# Mutating a minibinder against a clostridial DUF4304 protein

The target is a DUF4304 domain-containing protein from Clostridia: MTKRNLKLIFEEIAFEYGFKKHRYMYIKEYDKFLFKISLQNILESNEYRFNCYFLIKAMNTKISLDSFLTADITGHEKFITDNGELEIIKLQDYTEEELSKIIRNSIDKLMQIIETGGITGYLKAKPEMISTIPMRSKEYLEREKVIERQIS

The starting binder has 89 residues: GLRKARRLLKENFREAIAVSSMFFLTQALDQTWDEINSAIEDLADEGSDDAKEAIAFLESEKAKIPDDPIAFLAHSQAYLAEYGNQPDD

Predicted structure:
């Protein structure tokens, strides 16, 4: 199994979910935000992370919306494997068929959350991420009632 | 070819100096390595003499990129200071 084949598997599955490729980032436009996913190869290793990102249209300029490395909310996703959920997978531990299944299950689970509830659904599924959101983004999300204000 | 290879490096280095956090800088480093390696694989499939020249260029430049995010930022700034205004040919 090669790094190239893993990238092709990830890309093919992302295209099935309606993402468009911009270099190494896969971006899907929703009414109020851009949702982005990427497969991150850690330097020269055979280790990979699965990441997602939200870019909120109301908080950003046209230039920011055209940049693929901008985000208002970032998330480290887990790979869904037969042996449990892992933050990092190693290429050598899996066959091509196993990697295809892992990538598909991982993207499918994430997209079920996003398609059902958008940013609200994502943060309800991963409430621990709220503490990592920059204050500018938190204030916007509180104002729009995506998250609750904790102090009045 | 070499034009695309030079453009790829400039784009990655410009993005590296534009990010505002260590989190994104670390991701930019990892993605720069990944994009260079991916381009080398695509050029190897092409197989032309121009592709071979571009591979040699990318391999030489990749060897200069440090694996520390702060050093990577400094490398990106230095590369763009020297080559940022040069045409890609």
């Amino acid at each position: 199994m090669t790094k190239r084949n893993l990238k092709l598997i990830f890309e093919e599955i992302a295209f099935e979910y309606g993402f468009k490729k911009h270099r190494y980032m896969y971006i899907k436009e929703y009414d109020k935000f851009l949702f982005k996913i990427s497969l991150q190869n850690i330097l020269e290793s055979n280790e990979y992370r699965f990441n997602c990102y939200f870019l909120i249209k109301a908080m950003n300029t046209k230039i920011s919306l055209d940049s693929f490395l901008t985000a208002d909310i970032t998330g480290h996703e887990k790979f869904i494997t037969d042996n449990g959920e892992l933050e990092i997978i190693k290429l050598q531990d899996y066959t091509e068929e196993e990697l295809s299944k892992i990538i598909r299950n991982s993207i499918d689970k994430l997209m079920q959350i996003i398609e059902t509830g958008g940013i609200t659904g994502y943060l309800k599924a991963k409430p621990e991420m709220i503490s990592t959101i920059p204050m500018r983004s938190k204030e916007y999300l509180e104002r729009e009632k995506v998250i609750e204000r904790q102090i009045s | 070819g070499l034009r695309k290879a030079r453009r790829l490096l400039k784009e990655n280095f410009r993005e590296a100096i534009a990010v505002s956090s260590m989190f994104f800088l670390t991701q930019a480093l990892d993605q720069t390595w990944d994009e260079i390696n991916s381009a080398i694989e695509d050029l190897a499939d092409e197989g032309s003499d121009d592709a071979k020249e571009a591979i040699a260029f990318l391999e030489s430049e990749k060897a200069k990129i440090p694996d520390d995010p702060i050093a990577f930022l400094a490398h990106s700034q230095a590369y763009l200071a020297e080559y940022g205004n040069q045409p890609d040919d």

The target site includes helix residues Arg4 and Lys7, strand residues Gln40, Asn41, Tyr53 and His76, and loops bearing Arg23, Tyr24, Ile42 to Glu44, and Ser67 to Leu69. All structures and binding effects here are computed, with no experimental test. Each variant is compared with the baseline, the best design so far.

## Phe24Leu and Asp67Arg

Binder Phe24 rests against target Tyr53, Leu69, Ala71 and Thr74; loop residue Asp67 grazes target Leu43. Would ordering this variant give a better binder?

Result: Yes, a far better one is predicted, and it becomes the baseline. Leu24 retains target Tyr53 and Leu69, while Arg67 forms a salt bridge with target Glu44. Either the smaller side chain or the new charge pair could be responsible.

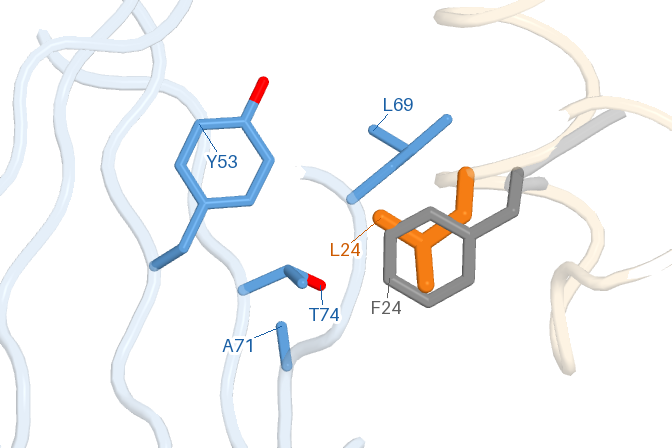
Phe24Leu, old side chain gray and new orange, with target Tyr53, Leu69, Ala71 and Thr74 in blue. In every panel, a dashed line is a polar contact in that particular model; the text counts only contacts that most of the models share.

## Thr26Val and Asp34Asn

In binder helix 2, Thr26 brushes target Gln40 and Asp34 pairs with target Lys7. How would these mutations change the interaction?

Result: They are predicted to weaken it. Val26 stays marginal, and Asn34 hydrogen-bonds to the target's Asn41 backbone, probably a poor exchange for the salt bridge.

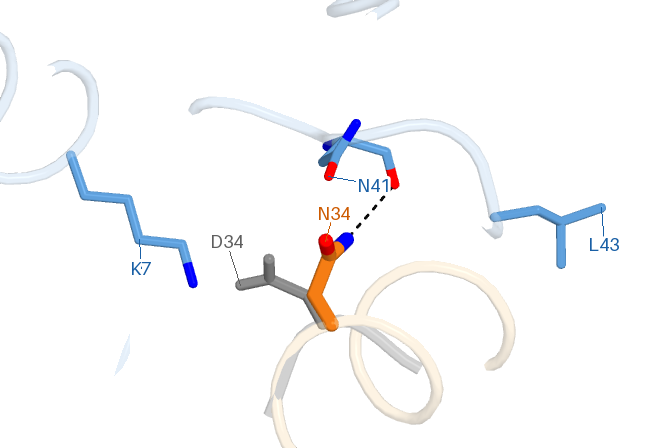
Asp34Asn with target Lys7, Asn41 and Leu43.

## Asp30Ser and Asp34Thr

Binder Asp30 hydrogen-bonds to target Gln40 and the Leu43 backbone; Asp34 pairs with target Lys7. What is the predicted effect on complex formation?

Result: It is predicted to be strongly disfavored. Ser30 bonds only to the target's Asn41 backbone, and Thr34 touches Lys7 without pairing charges. Both losses may contribute.

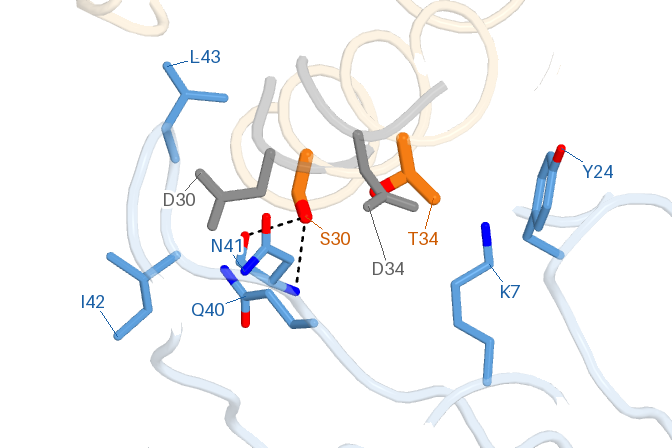
Asp30Ser and Asp34Thr with target Lys7 and Gln40 to Leu43.

## Gln27Phe and Gln31His

Binder Gln27 hydrogen-bonds to target Asn51 and Tyr53; Gln31 lies against target Tyr24. Might this variant bind more poorly?

Result: Yes, poorer binding is expected. His31 keeps its contact, but Phe27 meets target Gln40 and Tyr53 without hydrogen bonds, a plausible cost.

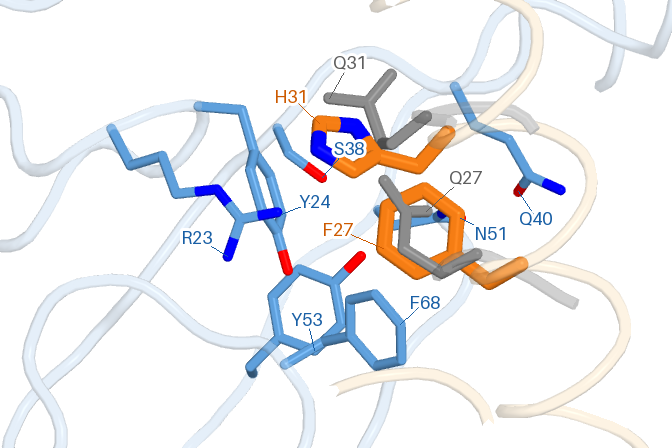
Gln27Phe and Gln31His with target Tyr24, Gln40, Asn51 and Tyr53.

## Leu29Val, Asp30Ala and Gln31Ala

Binder Leu29 touches target Leu43, Asp30 spans target Gln40 to Leu43, and Gln31 meets target Tyr24. Would shortening all three give a better binder?

Result: No, a far worse one is predicted. Val29 loses contact, Ala30 only touches Gln40, and Ala31 retains Tyr24. Lost hydrogen bonds and packing probably both matter.

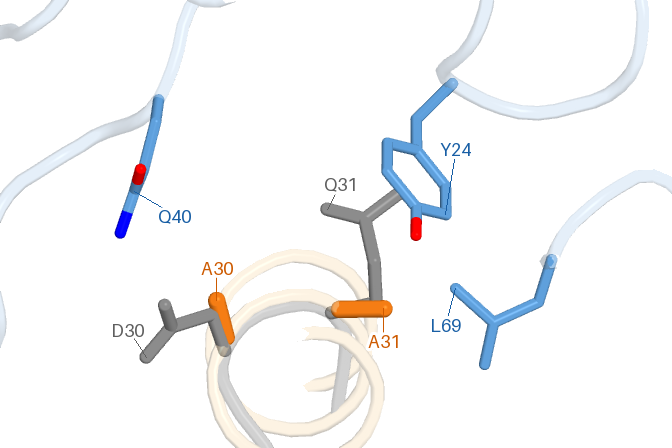
Asp30Ala and Gln31Ala with target Tyr24 and Gln40, the old binder superimposed on the new pose.

## Glu11Arg and Phe23Asp

Binder Glu11 grazes target Arg23, while Phe23 covers target Asn51, Tyr53 and Thr74 to His76. How would these mutations change the interaction?

Result: They are predicted to strengthen it, and both join the baseline. Asp23 hydrogen-bonds to target His76, and binder Glu15 gains bonds to target Tyr24 and the Phe68 backbone. These may outweigh placing Arg11 against the target's similarly charged Arg23.

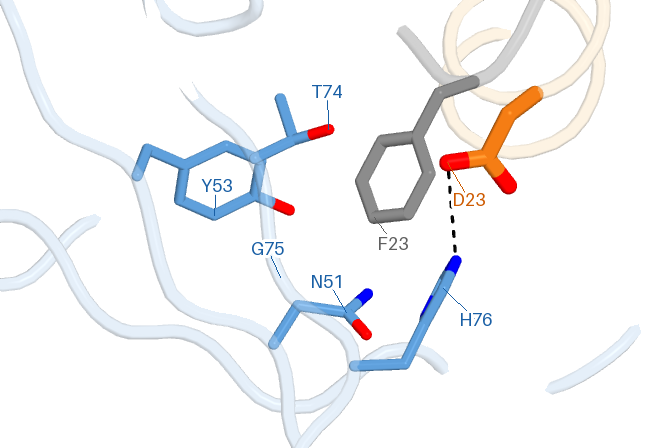
Phe23Asp with target Tyr53, Thr74 and His76.

## Trp33Leu, Ser38Ala and Ser60Lys

Binder Trp33 lies against target Leu43 and Glu44, Ser38 hydrogen-bonds to target Lys7, and Ser60 has no lasting contact. What happens to complex formation?

Result: It is predicted to be favored, and all three join the baseline. Leu33 keeps both partners, Ala38 only skims Lys7, and Lys60 stays clear. Binder Asn37 and Lys62 gain contacts with target Glu44, perhaps because leucine leaves more room.

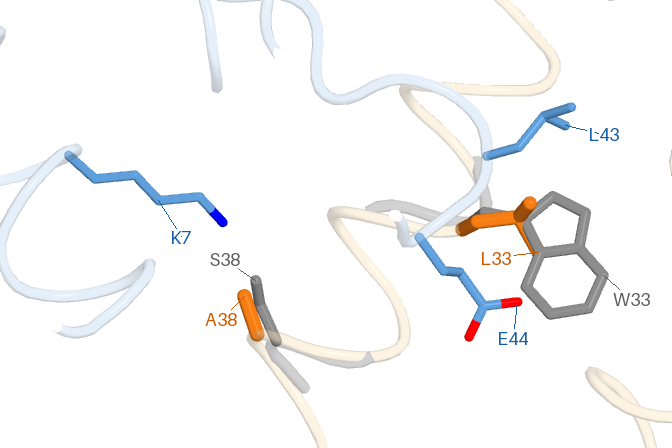
Trp33Leu and Ser38Ala with target Lys7, Leu43 and Glu44.

## Glu15Asp and Glu35Asp

Both binder glutamates pair with target Arg23 and contact Tyr24; Glu15 also reaches the target's Ser67 to Leu69 loop. Might shorter acids bind more poorly?

Result: No, predicted binding is similar. Both aspartates keep only their salt bridges, suggesting that charge matters more than reach.

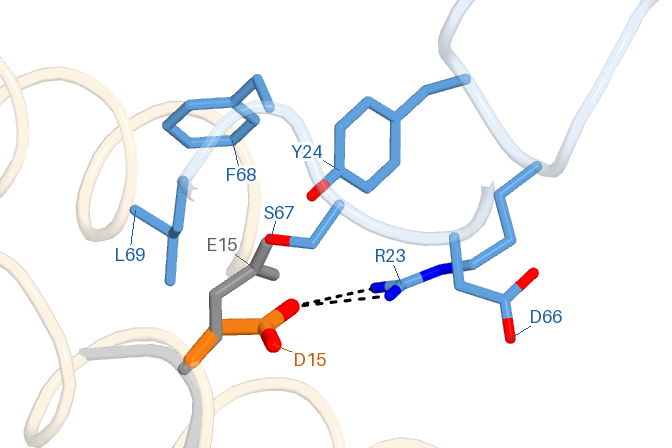
Glu15Asp with target Arg23, Tyr24, Phe68 and Leu69.

## Glu15Leu, Val19Phe and Lys62Arg

Binder Glu15 pairs with target Arg23, Val19 touches target Leu69, and Lys62 pairs with target Glu44. Would ordering this variant give a better binder?

Result: No, a worse one is predicted. Leu15 touches only Leu69, while Phe19 and Arg62 scarcely reach their partners. Losing the acid at 15 is a likely cause.

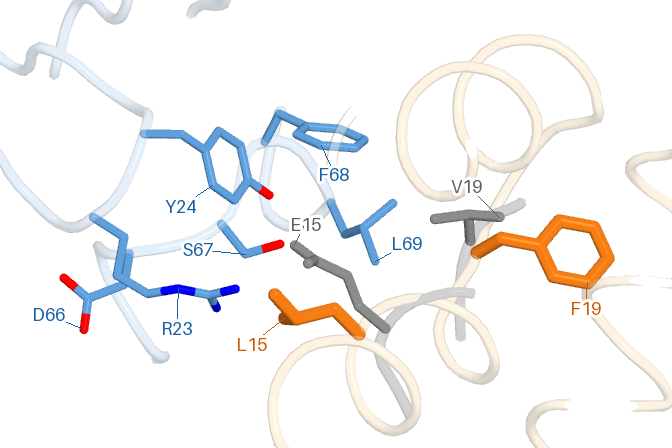
Glu15Leu and Val19Phe with target Arg23, Phe68 and Leu69.

## Arg11Lys, Asp30Ser and Ser76Ala

Binder Arg11 adjoins target Arg23, Asp30 holds target Gln40 to Leu43, and Ser76 lies outside the interface. How would these mutations change the interaction?

Result: They are predicted to weaken it greatly. Lys11 and Ala76 behave like their predecessors, so suspicion falls on Ser30, which again bonds only to the target's Asn41 backbone.

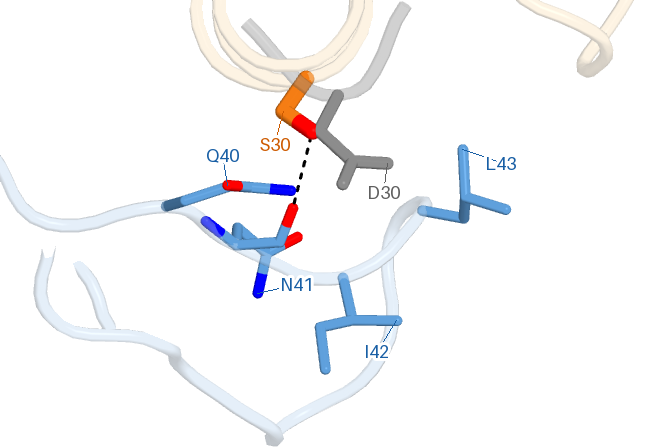
Asp30Ser with target Gln40 to Leu43.

## Arg6Lys, Ser48Thr and His75Tyr

None of these binder residues consistently touches the target. What is the predicted effect on complex formation?

Result: It is predicted to be essentially unaffected, so the baseline stands. The replacements also stay off the interface, which probably explains this.

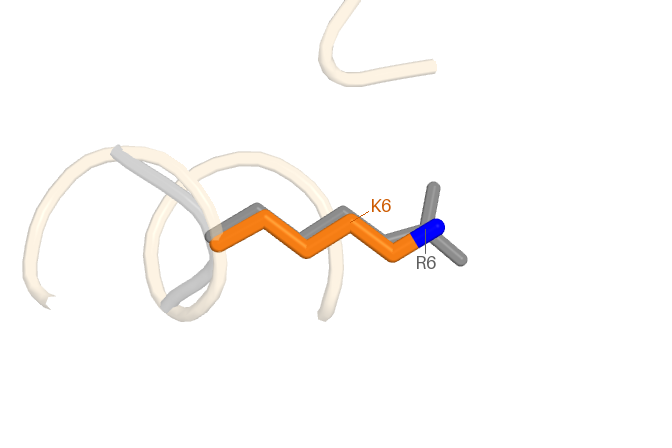
Arg6Lys, with no target residue near enough to draw.

## Asp45Glu and Lys62Arg

Binder Asp45 and Lys62 form salt bridges with target Arg4 and Glu44, respectively. Might this variant bind more poorly?

Result: No, similar binding is expected. Glu45 keeps its bridge while Arg62 loses its own, perhaps tolerably because binder Arg67 also pairs with Glu44.

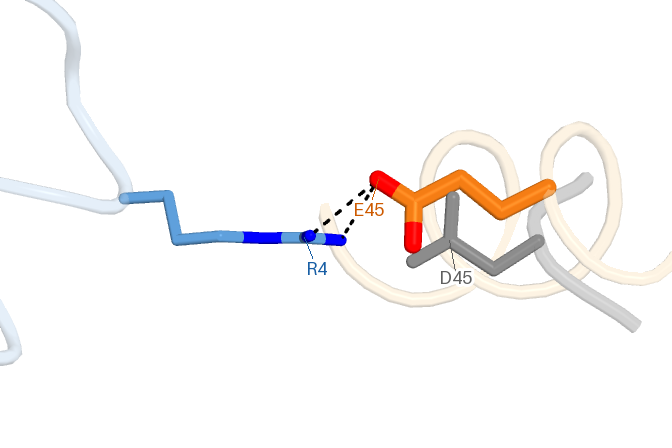
Asp45Glu with target Arg4.

## Gln27Glu, Glu41Asp and Ala71Asn

Binder Gln27 touches target Gln40 and hydrogen-bonds to Tyr53, Glu41 pairs with target Arg4, and Ala71 has no regular partner. Would this variant be a better binder?

Result: No, an equivalent one is predicted. Glu27 bonds to target Ser38, Asn51 and Tyr53, but binder Asp41 and Asp45 lose their bridges to Arg4, and Asn71 stays clear. Gains and losses may cancel.

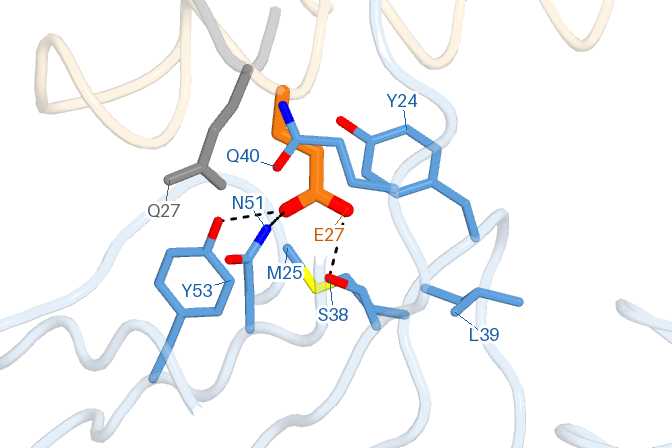
Gln27Glu with target Ser38, Gln40, Asn51 and Tyr53.

## Ala38Asp, Glu41Leu and Asp45Glu

Binder Ala38 skims target Lys7, while Glu41 and Asp45 pair with target Arg4. How would these mutations change the interaction?

Result: Little change is predicted. Asp38 gains a salt bridge to Lys7, Leu41 merely touches Arg4, and Glu45 stays paired. One bridge may replace another.

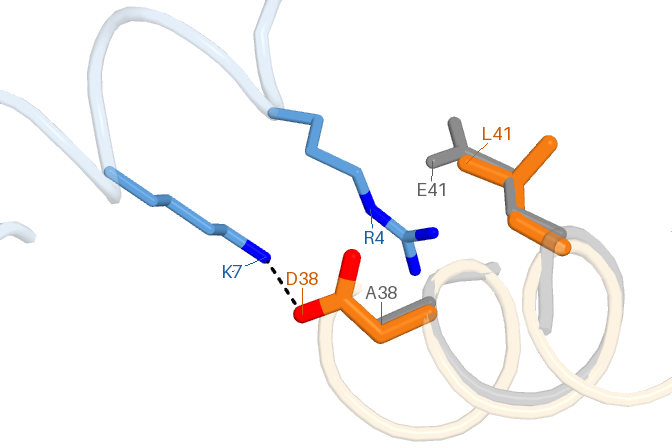
Ala38Asp and Glu41Leu with target Arg4 and Lys7.

## Glu15Arg and Gln27Asn

Binder Glu15 pairs with target Arg23, and Gln27 hydrogen-bonds to target Tyr53. What happens to complex formation?

Result: It is predicted to be strongly disfavored. Asn27 keeps that bond, whereas Arg15 touches only target Leu69. Reversing the charge near Arg23 is the likelier cause.

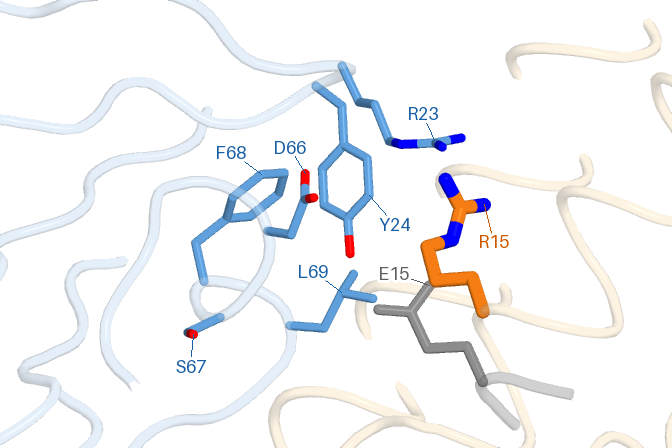
Glu15Arg with target Arg23, Tyr24 and Leu69.

## Asp30Asn and Glu41Ala

Binder Asp30 bonds to target Gln40 and the Leu43 backbone; Glu41 pairs with target Arg4. Might removing both charges mean poorer binding?

Result: Yes, poorer binding is expected. Asn30 keeps its packing and backbone bond but loses the Gln40 bond, and Ala41 hardly reaches Arg4. Since other variants tolerate losing Glu41, position 30 seems more responsible.

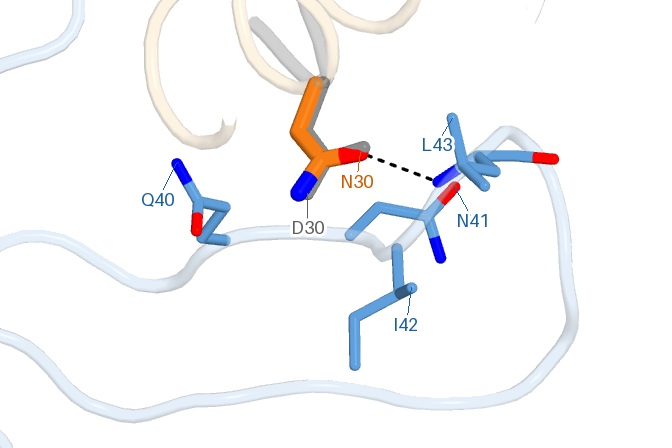
Asp30Asn with target Gln40 to Leu43.

## Glu15Phe and Asp23Glu

Binder Glu15 engages target Arg23, Tyr24 and Ser67 to Leu69; Asp23 hydrogen-bonds to target His76. Would ordering this variant give a better binder?

Result: No, a worse one is predicted. Glu23 preserves its bond, but Phe15 retains only Leu69, again implicating the missing acid.

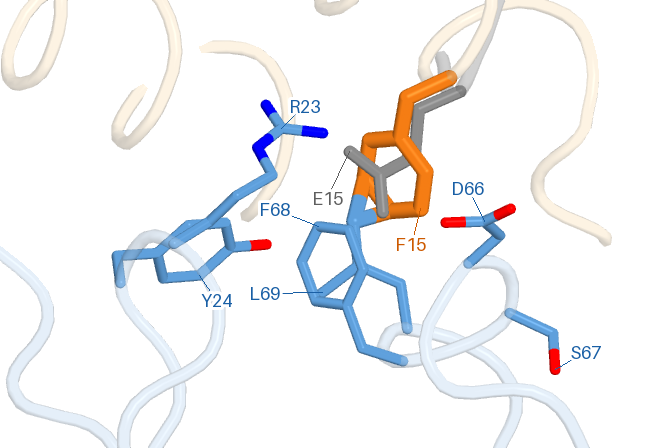
Glu15Phe with target Arg23, Tyr24 and Leu69.

## Thr26Glu and His75Tyr

Binder Thr26 brushes target Gln40, and His75 lies off the interface. How would these mutations change the interaction?

Result: Little change is predicted, probably because both positions remain peripheral. Binder Glu41 loses its bridge to target Arg4 without evident cost.

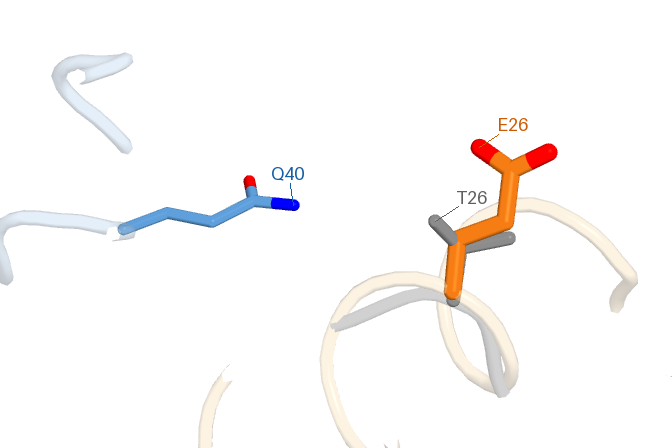
Thr26Glu with target Gln40.

## The overall best design

The best design carries Glu11Arg, Phe23Asp, Phe24Leu, Trp33Leu, Ser38Ala, Ser60Lys and Asp67Arg. Its interface is confidently modeled, and its predicted binding is far better than the start's.

Its sequence is: GLRKARRLLKRNFREAIAVSSMDLLTQALDQTLDEINAAIEDLADEGSDDAKEAIAFLEKEKAKIPRDPIAFLAHSQAYLAEYGNQPDD

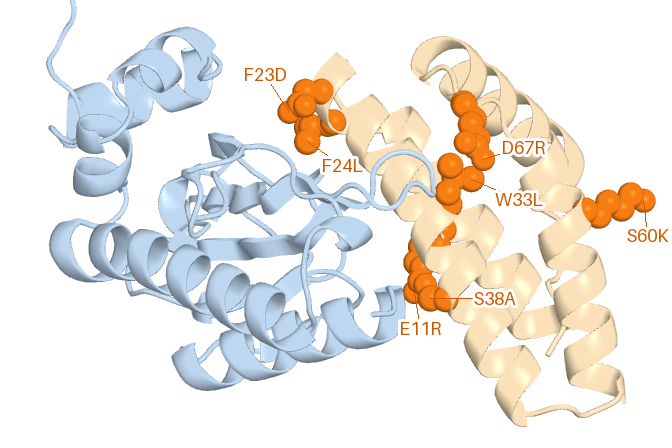
The final complex, target pale blue and binder pale orange, with mutated side chains as orange spheres.

## What this target wants

Because every variant combines mutations, individual roles are inferred. The predictions most clearly favor binder Asp30, hydrogen-bonded along target Gln40 to Leu43, and an acid at binder position 15 facing target Arg23. They also favor an acid at 34 for target Lys7 and a hydrogen-bonding glutamine or glutamate at 27 for target Tyr53.

The better-ranked variants place binder leucines at 24 and 33, Asp23 beside target His76, and Arg67 beside target Glu44. Binder positions 41 and 62, and those tested off the interface, appear forgiving. The predictions argue against shrinking or neutralizing Asp30, putting a hydrophobic or positive residue at 15, removing the charge at 34, or placing phenylalanine at 27.